An arginine stands at the heart of the site considered here, on a TIGR03067 domain-containing protein from Sneathiella. It lies in a loop, with hydrophobic and acidic side chains nearby. The binder is an antibody Fv, numbered sequentially along its heavy and light chains. All structures, and the effects of all substitutions, are computed rather than measured.

Target sequence: MNVLTSPDTQSLQGTWRVETATVQGKTIAPVIGQHLSFNGDHFRIDKDGSQVFGGRYSLSNGSDPLQIDFEQTESDFMSGHWRGIYKVSDEKLTISDNARDTSLPRPTGFSEGENENCILIQYRRVAD

Starting design: VH: EVQLVESGGGLVQPGGSLRLSCAASGFTVKDAEIHWVRQAPGKGLEWVGAIKLYWELINYADSVKGRFTISADTSKNTAYLQMNSLRAEDTAVYYCARNSGKDNRSDLAYWGQGTLVTVSS VL: DIQMTQSPSSLSASVGDRVTITCRASQVIYKALAWYQQKPGKAPKLLIYAASNLQSGVPSRFSGSGSGTDFTLTISSLQPEDFATYYCQQSYSFVYTFGQGTKVEIK

Structure prediction before any mutation:
Amino acid sequence: MNVLTSPDTQSLQGTWRVETATVQGKTIAPVIGQHLSFNGDHFRIDKDGSQVFGGRYSLSNGSDPLQIDFEQTESDFMSGHWRGIYKVSDEKLTISDNARDTSLPRPTGFSEGENENCILIQYRRVAD
Amino acid sequence: EVQLVESGGGLVQPGGSLRLSCAASGFTVKDAEIHWVRQAPGKGLEWVGAIKLYWELINYADSVKGRFTISADTSKNTAYLQMNSLRAEDTAVYYCARNSGKDNRSDLAYWGQGTLVTVSS
Amino acid sequence: DIQMTQSPSSLSASVGDRVTITCRASQVIYKALAWYQQKPGKAPKLLIYAASNLQSGVPSRFSGSGSGTDFTLTISSLQPEDFATYYCQQSYSFVYTFGQGTKVEIK
């Protein structure tokens, strides 16, 4: 079997709009409606039409849950290595990560008791 | 250079109100966590509350919930602690502090020099 | 709220001694723990972040260890300028509680 790129790398490509964002069940309203875009191995996050974050991302193989890492380098605000988990389908993406405080551990799951007080974000794909 | 300067402390009677200011320079408060920490004379540090403007999160210690309000004015690059219904046990030096910027950590790398609030009749 | 309990509340030691201060969290906080030093009349100063990382400009005689609920600050060879009160603080929850403090006195 030829191993090319992770199938999820292709599934992630494009632009995703935040539908819900929570920490410990509390809605984080300013994050709702932001856009996360993947282009190759790059990501960017836009708020109100302007880029607020960006850099490179990588995916793990074989983990459960699947892992995603962001290296945020395009803004001094919240710069560094964000560790997360994800699941993706054609129209929905769920990410939980430690972007709010990188001293938090990577989440072990998507449930409130499993996400280690990390942010939990649910996205919908933006149509072309 | 990151700097924080508290002001607005003073003597106030029980039940009174006072507003503290935390003037920031060398960074934009919009991109930071600003914490208020107090220390009663001869006592330890007590976390009072914090504002995280990007997340629009404001949290308080139980001892001040409902009486204290944290806010910020980004045009003045200043955070505020509005203290209402003051009690004798609120007597303390009040510090503002900022989180570490790199890695977006919540540990408090930058501190002001504090402002004294005395609640006494 | 997460309670942070420090031990001892005070200690006396001689210059050159190894000093150990402990901090216990009432629940698992992983490595979300910082140590601060405060000298009389001064604002606190960050020493250690994320349980074990030395803040820039802090002497290498300071070190931190631990994970989960039990944490330790160590001063490998106590110096006269280390007379101070030391505090731990957790950053796991949004209510960022401090320990009660440990006063270190030089004999």

Each mutant is made from the incumbent, the best design so far, and compared with it.

## Light position 30

Benchmarked against the incumbent, the light tyrosine 30 to tryptophan mutant ranks lower for predicted binding. Both rings, in CDR-L1, pack against target Pro105 and Glu116 and hydrogen-bond to the glutamate. Two heavy-chain contacts with target Met78 lapse, but the local contacts do not explain the decline. Tyrosine stays.

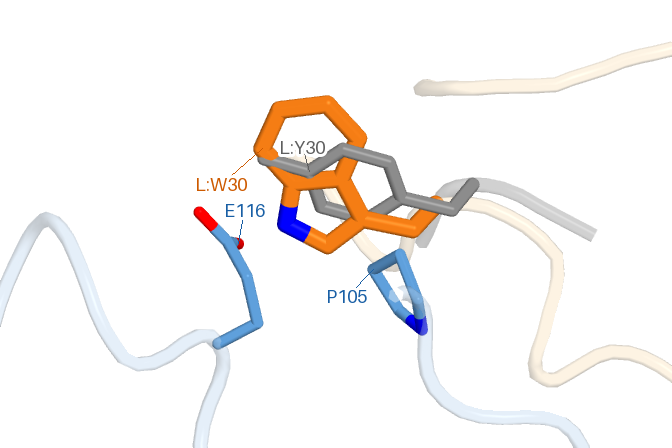
Light tyrosine 30 to tryptophan beside target Pro105 and Glu116, with the old side chain gray, the new one orange and target residues blue. Only one of the repeated predictions is pictured each time, with dashes for its possible hydrogen bonds; only those that persist from model to model count as bonds in the text.

## Heavy position 31

Heavy aspartate 31 to histidine is predicted to make a better binder than the incumbent. This CDR-H1 position rests on target Phe77 before and after. A plausible inference is that the aromatic ring is a poor neighbor for a negatively charged carboxylate. This mutant becomes the incumbent.

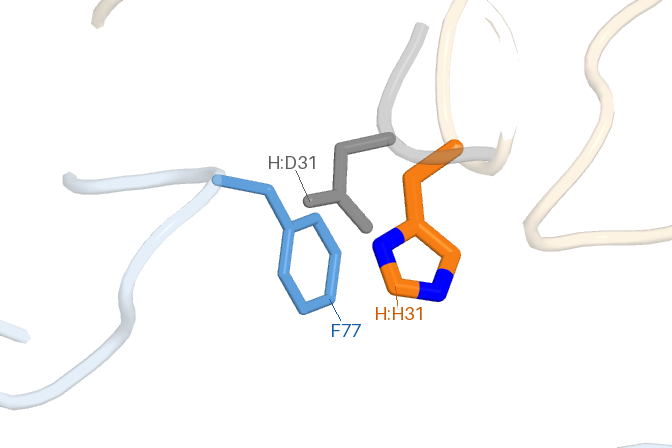
Heavy aspartate 31 to histidine, with target Phe77.

## Heavy position 104

The heavy asparagine 104 to glutamate substitution reduces predicted affinity. In CDR-H3, the asparagine packs against target Met78 and hydrogen-bonds to the backbone of target Arg100. Glutamate keeps the packing but trades that bond for one to target Trp82 and a main-chain bond with Thr102. An amide can donate hydrogen to a backbone carbonyl and a carboxylate cannot, which may explain the loss. Asparagine stays.

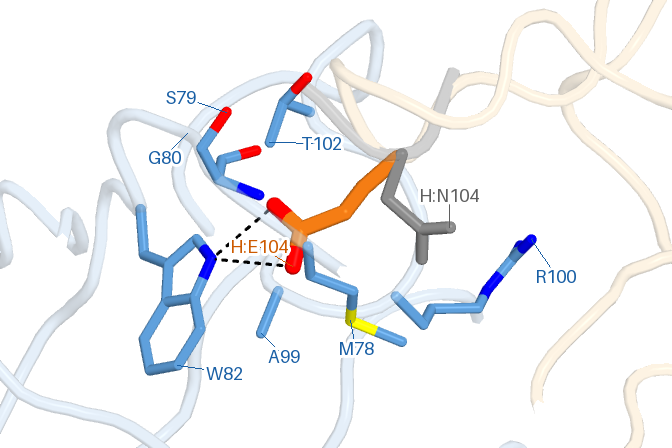
Heavy asparagine 104 to glutamate among target Met78, Trp82, Arg100 and Thr102.

## Heavy position 31 again

Think of heavy histidine 31 to lysine as neutral for predicted binding. Lysine also lies against target Phe77, so a ring seems unnecessary here, and shedding the negative charge may be what matters. The incumbent keeps histidine.

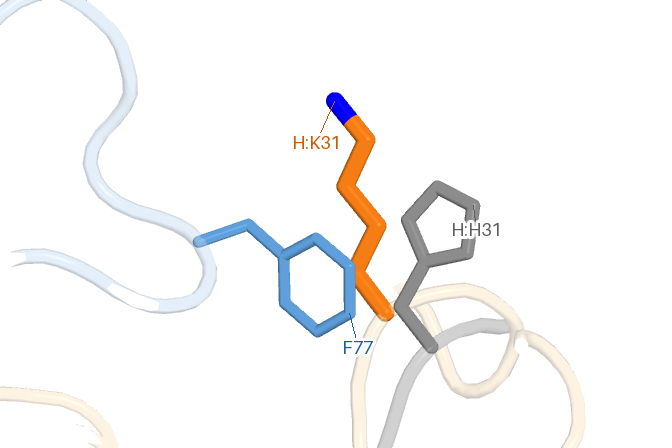
Heavy histidine 31 to lysine, with target Phe77.

## Heavy position 55

Heavy tryptophan 55 to alanine sharply weakens predicted affinity. The CDR-H2 indole packs against target Ile28, Val31, Ala99, Arg100 and Ile119, a largely hydrophobic patch. With alanine, the complex cannot be modelled reliably. A methyl group presumably leaves too much of the patch uncovered, and tryptophan is retained.

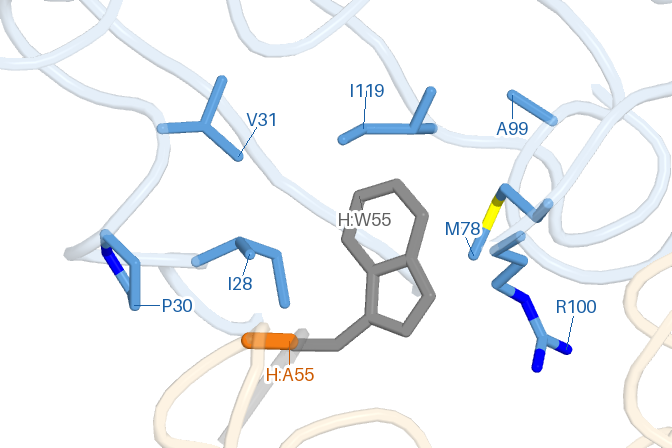
Heavy tryptophan 55 to alanine, with target Ile28, Val31, Ala99, Arg100 and Ile119.

## Heavy positions 103 and 104, light position 91

A mutant combining heavy aspartate 103 to tyrosine, heavy asparagine 104 to leucine and light serine 91 to leucine ranks far below the incumbent for predicted binding. Heavy Tyr103 only grazes the target, losing the backbone hydrogen bond to target Thr102. Heavy Leu104 packs against target Met78 and Trp82 and gains a main-chain bond with Thr102, but gives up the bond to Arg100. Light position 91 remains peripheral. Larger, less polar residues may suit this loop badly, though no single substitution can be blamed. None is kept.

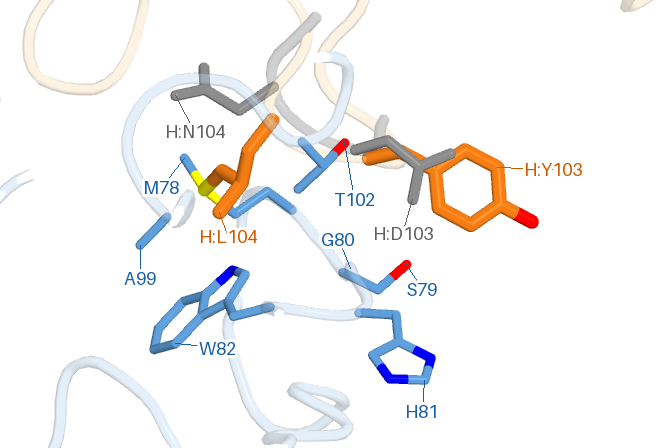
Heavy asparagine 104 to leucine and aspartate 103 to tyrosine, near target Met78, Trp82 and Thr102.

## Heavy position 54

Heavy tyrosine 54 to glutamate is predicted to leave binding about as it is. The CDR-H2 tyrosine packs against target Phe53 and Phe77 and hydrogen-bonds to Gln34. Glutamate instead forms a salt bridge with target Lys47, and backbone bonds to target Lys26 and Arg100 appear elsewhere. The gains and losses seem to balance, and tyrosine stays.

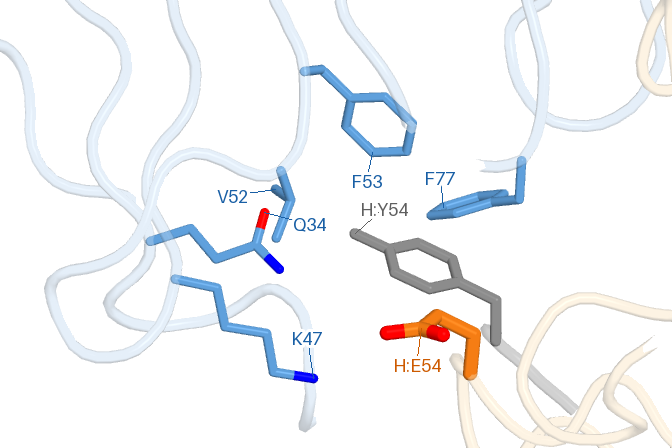
Heavy tyrosine 54 to glutamate, with target Gln34, Lys47, Phe53 and Phe77.

## Heavy positions 33 and 52, light position 94

Together, heavy glutamate 33 to glutamine, heavy lysine 52 to isoleucine and light phenylalanine 94 to leucine enhance predicted affinity. Heavy Lys52 holds a positive charge close to target Arg100, and isoleucine removes it without making a steady contact of its own. Heavy Gln33 brushes the arginine. In CDR-L3, leucine keeps the phenylalanine's packing against target Val23, Gln24 and Arg100 and adds a backbone hydrogen bond to Gln24.

Elsewhere, heavy Ser106 and light Ser91 gain backbone bonds to target Asp101 and Arg100 respectively, while heavy Tyr54 moves onto target Met78. Relieved repulsion and a closer fit are both plausible causes, but the credit cannot be divided. All three substitutions enter the incumbent.

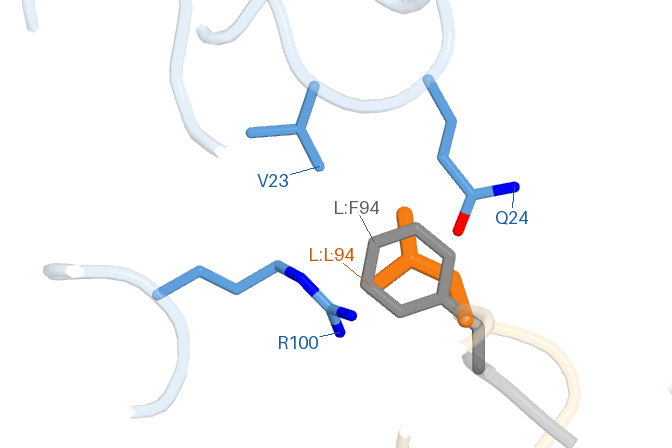
Light phenylalanine 94 to leucine, with target Val23, Gln24 and Arg100.

## Heavy positions 57, 104 and 106

Think of heavy leucine 57 to tryptophan, asparagine 104 to leucine and serine 106 to histidine as, jointly, a large downgrade to predicted binding. In the incumbent, heavy Leu57 packs against target Lys26 and Ile28, while the other two positions hydrogen-bond to target Ala99, Asp101 and Thr102. The mutant has no dependable docked structure. Crowding or lost hydrogen bonds could be responsible, and all three substitutions are dropped.

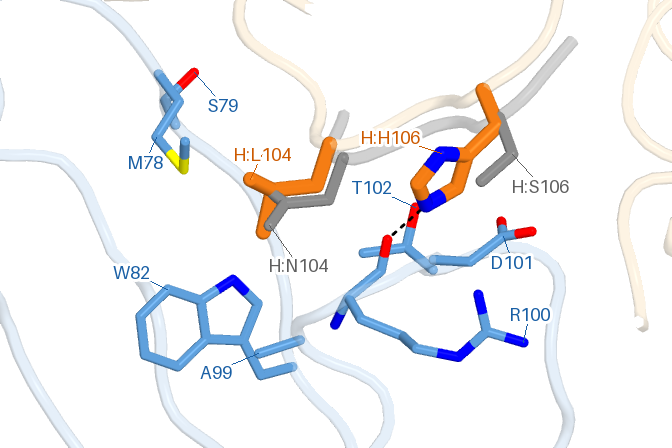
Heavy asparagine 104 to leucine and serine 106 to histidine, near target Met78, Ala99, Asp101 and Thr102.

## Heavy position 101

Heavy glycine 101 to alanine leaves predicted affinity essentially unchanged. Both CDR-H3 residues merely skim target Phe77 and Met78. Alanine also skims target Ser79, to which heavy Asn104 gains a main-chain bond. There appears to be room for a methyl group but little reward, so glycine stays.

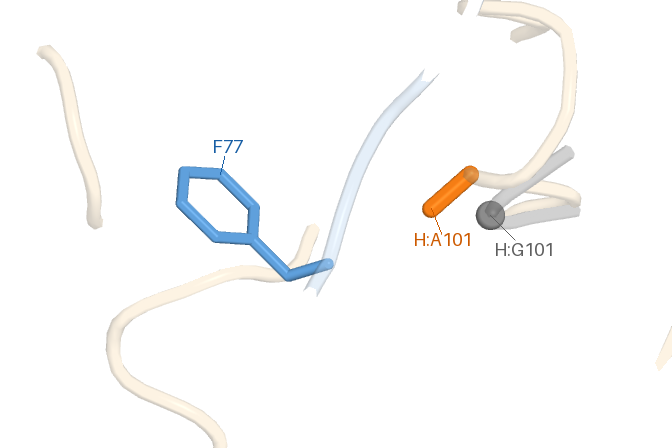
Heavy glycine 101 to alanine, with target Phe77.

## Light position 94

Benchmarked against the incumbent, the light leucine 94 to tyrosine mutant ranks far lower for predicted binding. Tyrosine still packs against target Val23 and Arg100 but loses both the packing and the backbone bond to Gln24. The earlier phenylalanine does pack against Gln24, so the added hydroxyl may aggravate an already tight fit. Leucine is retained.

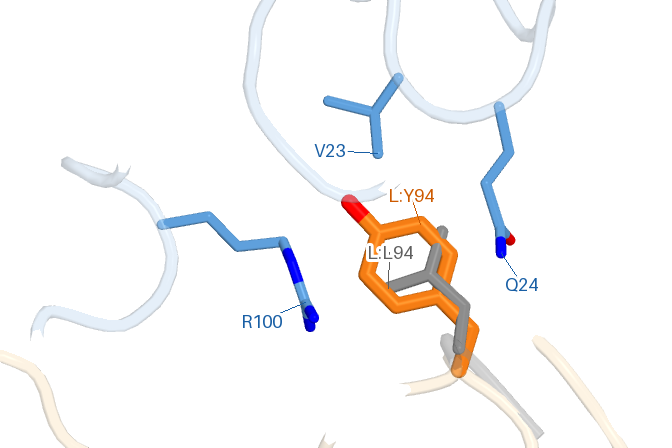
Light leucine 94 to tyrosine, with target Val23, Gln24 and Arg100.

## Heavy position 106

Heavy serine 106 to alanine is predicted to make a poorer binder than the incumbent. The CDR-H3 serine hydrogen-bonds to target Asp101 through both side chain and backbone, whereas alanine makes only glancing contact. Neighboring bonds to target Thr102 and Arg100 also rearrange. The hydroxyl probably helps seat this loop against the aspartate, and serine stays.

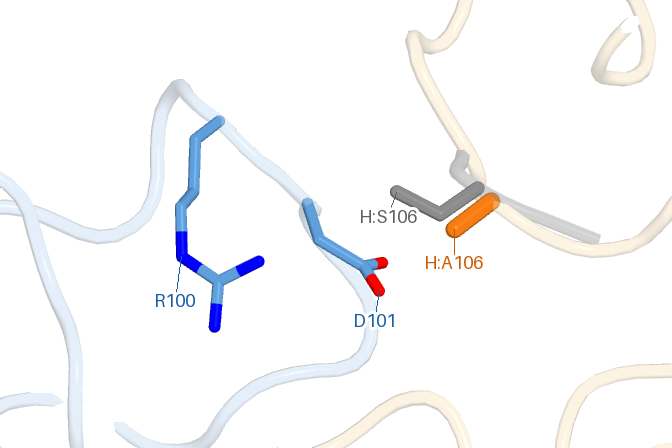
Heavy serine 106 to alanine, with target Arg100 and Asp101.

## Heavy positions 31, 54 and 55

The combined heavy substitutions histidine 31 to isoleucine, tyrosine 54 to methionine and tryptophan 55 to methionine reduce predicted affinity. Heavy Ile31 still meets target Phe77, and heavy Met54 shifts from target Met78 to Phe53 and Phe77. Heavy Met55 keeps the indole's partners, target Ile28, Arg100 and Ile119, while light Ser91 loses its bonds to target Arg100 and Asp101. Flexible chains may cover these surfaces less well than rings, but the effects cannot be separated. The incumbent stands.

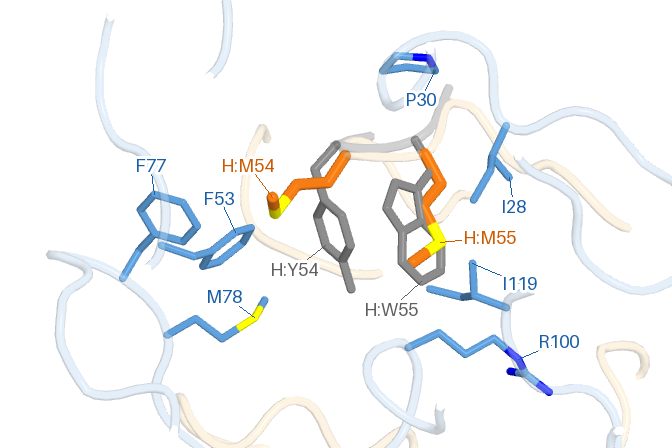
Heavy tryptophan 55 and tyrosine 54 to methionine, with target Ile28, Phe53, Phe77, Met78, Arg100 and Ile119.

## Light position 32

Think of light alanine 32 to valine as making no real difference to predicted binding. The larger CDR-L1 side chain turns a light touch on target Ser103 and Leu104 into proper packing. Added contact does not always pay, and alanine stays.

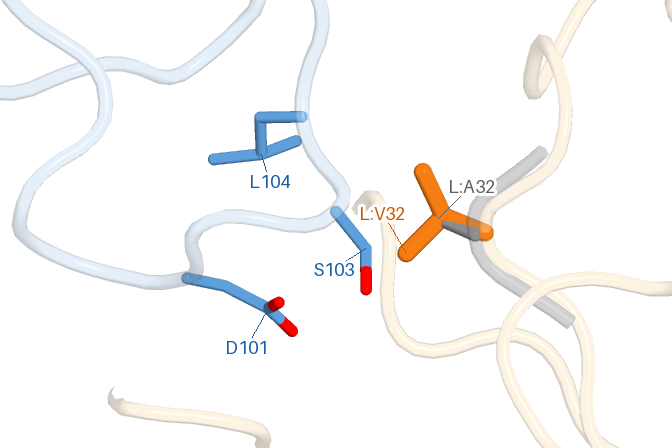
Light alanine 32 to valine, with target Asp101, Ser103 and Leu104.

## Heavy positions 33 and 106, light position 30

Heavy glutamine 33 to leucine, heavy serine 106 to arginine and light tyrosine 30 to valine together greatly weaken predicted affinity. No trustworthy binding arrangement emerges. Arginine might pair with target Asp101 in principle, but it is much longer than serine and brings positive charge toward target Arg100. Valine cannot reproduce the tyrosine's hydrogen bond to target Glu116, and leucine removes a polar group near the target arginine. Any of these could contribute, and none is kept.

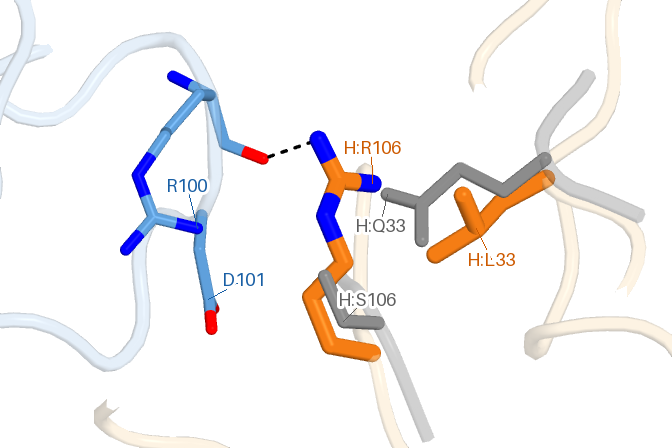
Heavy serine 106 to arginine and glutamine 33 to leucine, with target Arg100 and Asp101.

## The resulting design

The best design overall carries heavy His31, Gln33 and Ile52 and light Leu94. Its predicted binding is far better than that of the starting design, and its interface is modelled with confidence.

Final design: VH: EVQLVESGGGLVQPGGSLRLSCAASGFTVKHAQIHWVRQAPGKGLEWVGAIILYWELINYADSVKGRFTISADTSKNTAYLQMNSLRAEDTAVYYCARNSGKDNRSDLAYWGQGTLVTVSS VL: DIQMTQSPSSLSASVGDRVTITCRASQVIYKALAWYQQKPGKAPKLLIYAASNLQSGVPSRFSGSGSGTDFTLTISSLQPEDFATYYCQQSYSLVYTFGQGTKVEIK

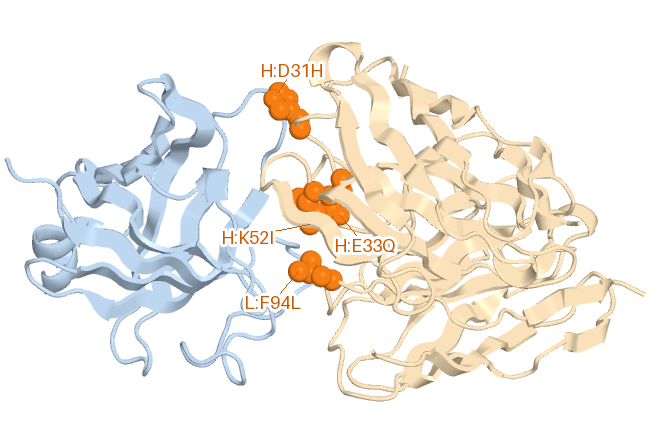
The whole final complex, with the target pale blue, the binder pale orange and the side chains that differ from the start as orange spheres.

The predictions favor a binder that surrounds target Arg100. They call for a large hydrophobic side chain, best tryptophan among those tried, at heavy 55 against target Ile28 and Ile119, and for leucine at light 94 beside target Val23 and Gln24. Small hydrogen-bond donors, heavy Asn104 and Ser106, suit the target loop from Ala99 to Thr102. Light Tyr30 is preferred to tryptophan at target Pro105 and Glu116, a glutamate also engaged by the untested light Tyr92. Histidine or lysine serves at heavy 31 against target Phe77, while heavy 54, heavy 101 and light 32 allow some latitude.

The predictions disfavor acidic residues at heavy 31 and 104, alanine at heavy 55 or 106, and tyrosine at light 94. With less certainty, since the evidence comes from combined substitutions, they also discourage positive charge near target Arg100 and bulky replacements at heavy 103, 104 and 106.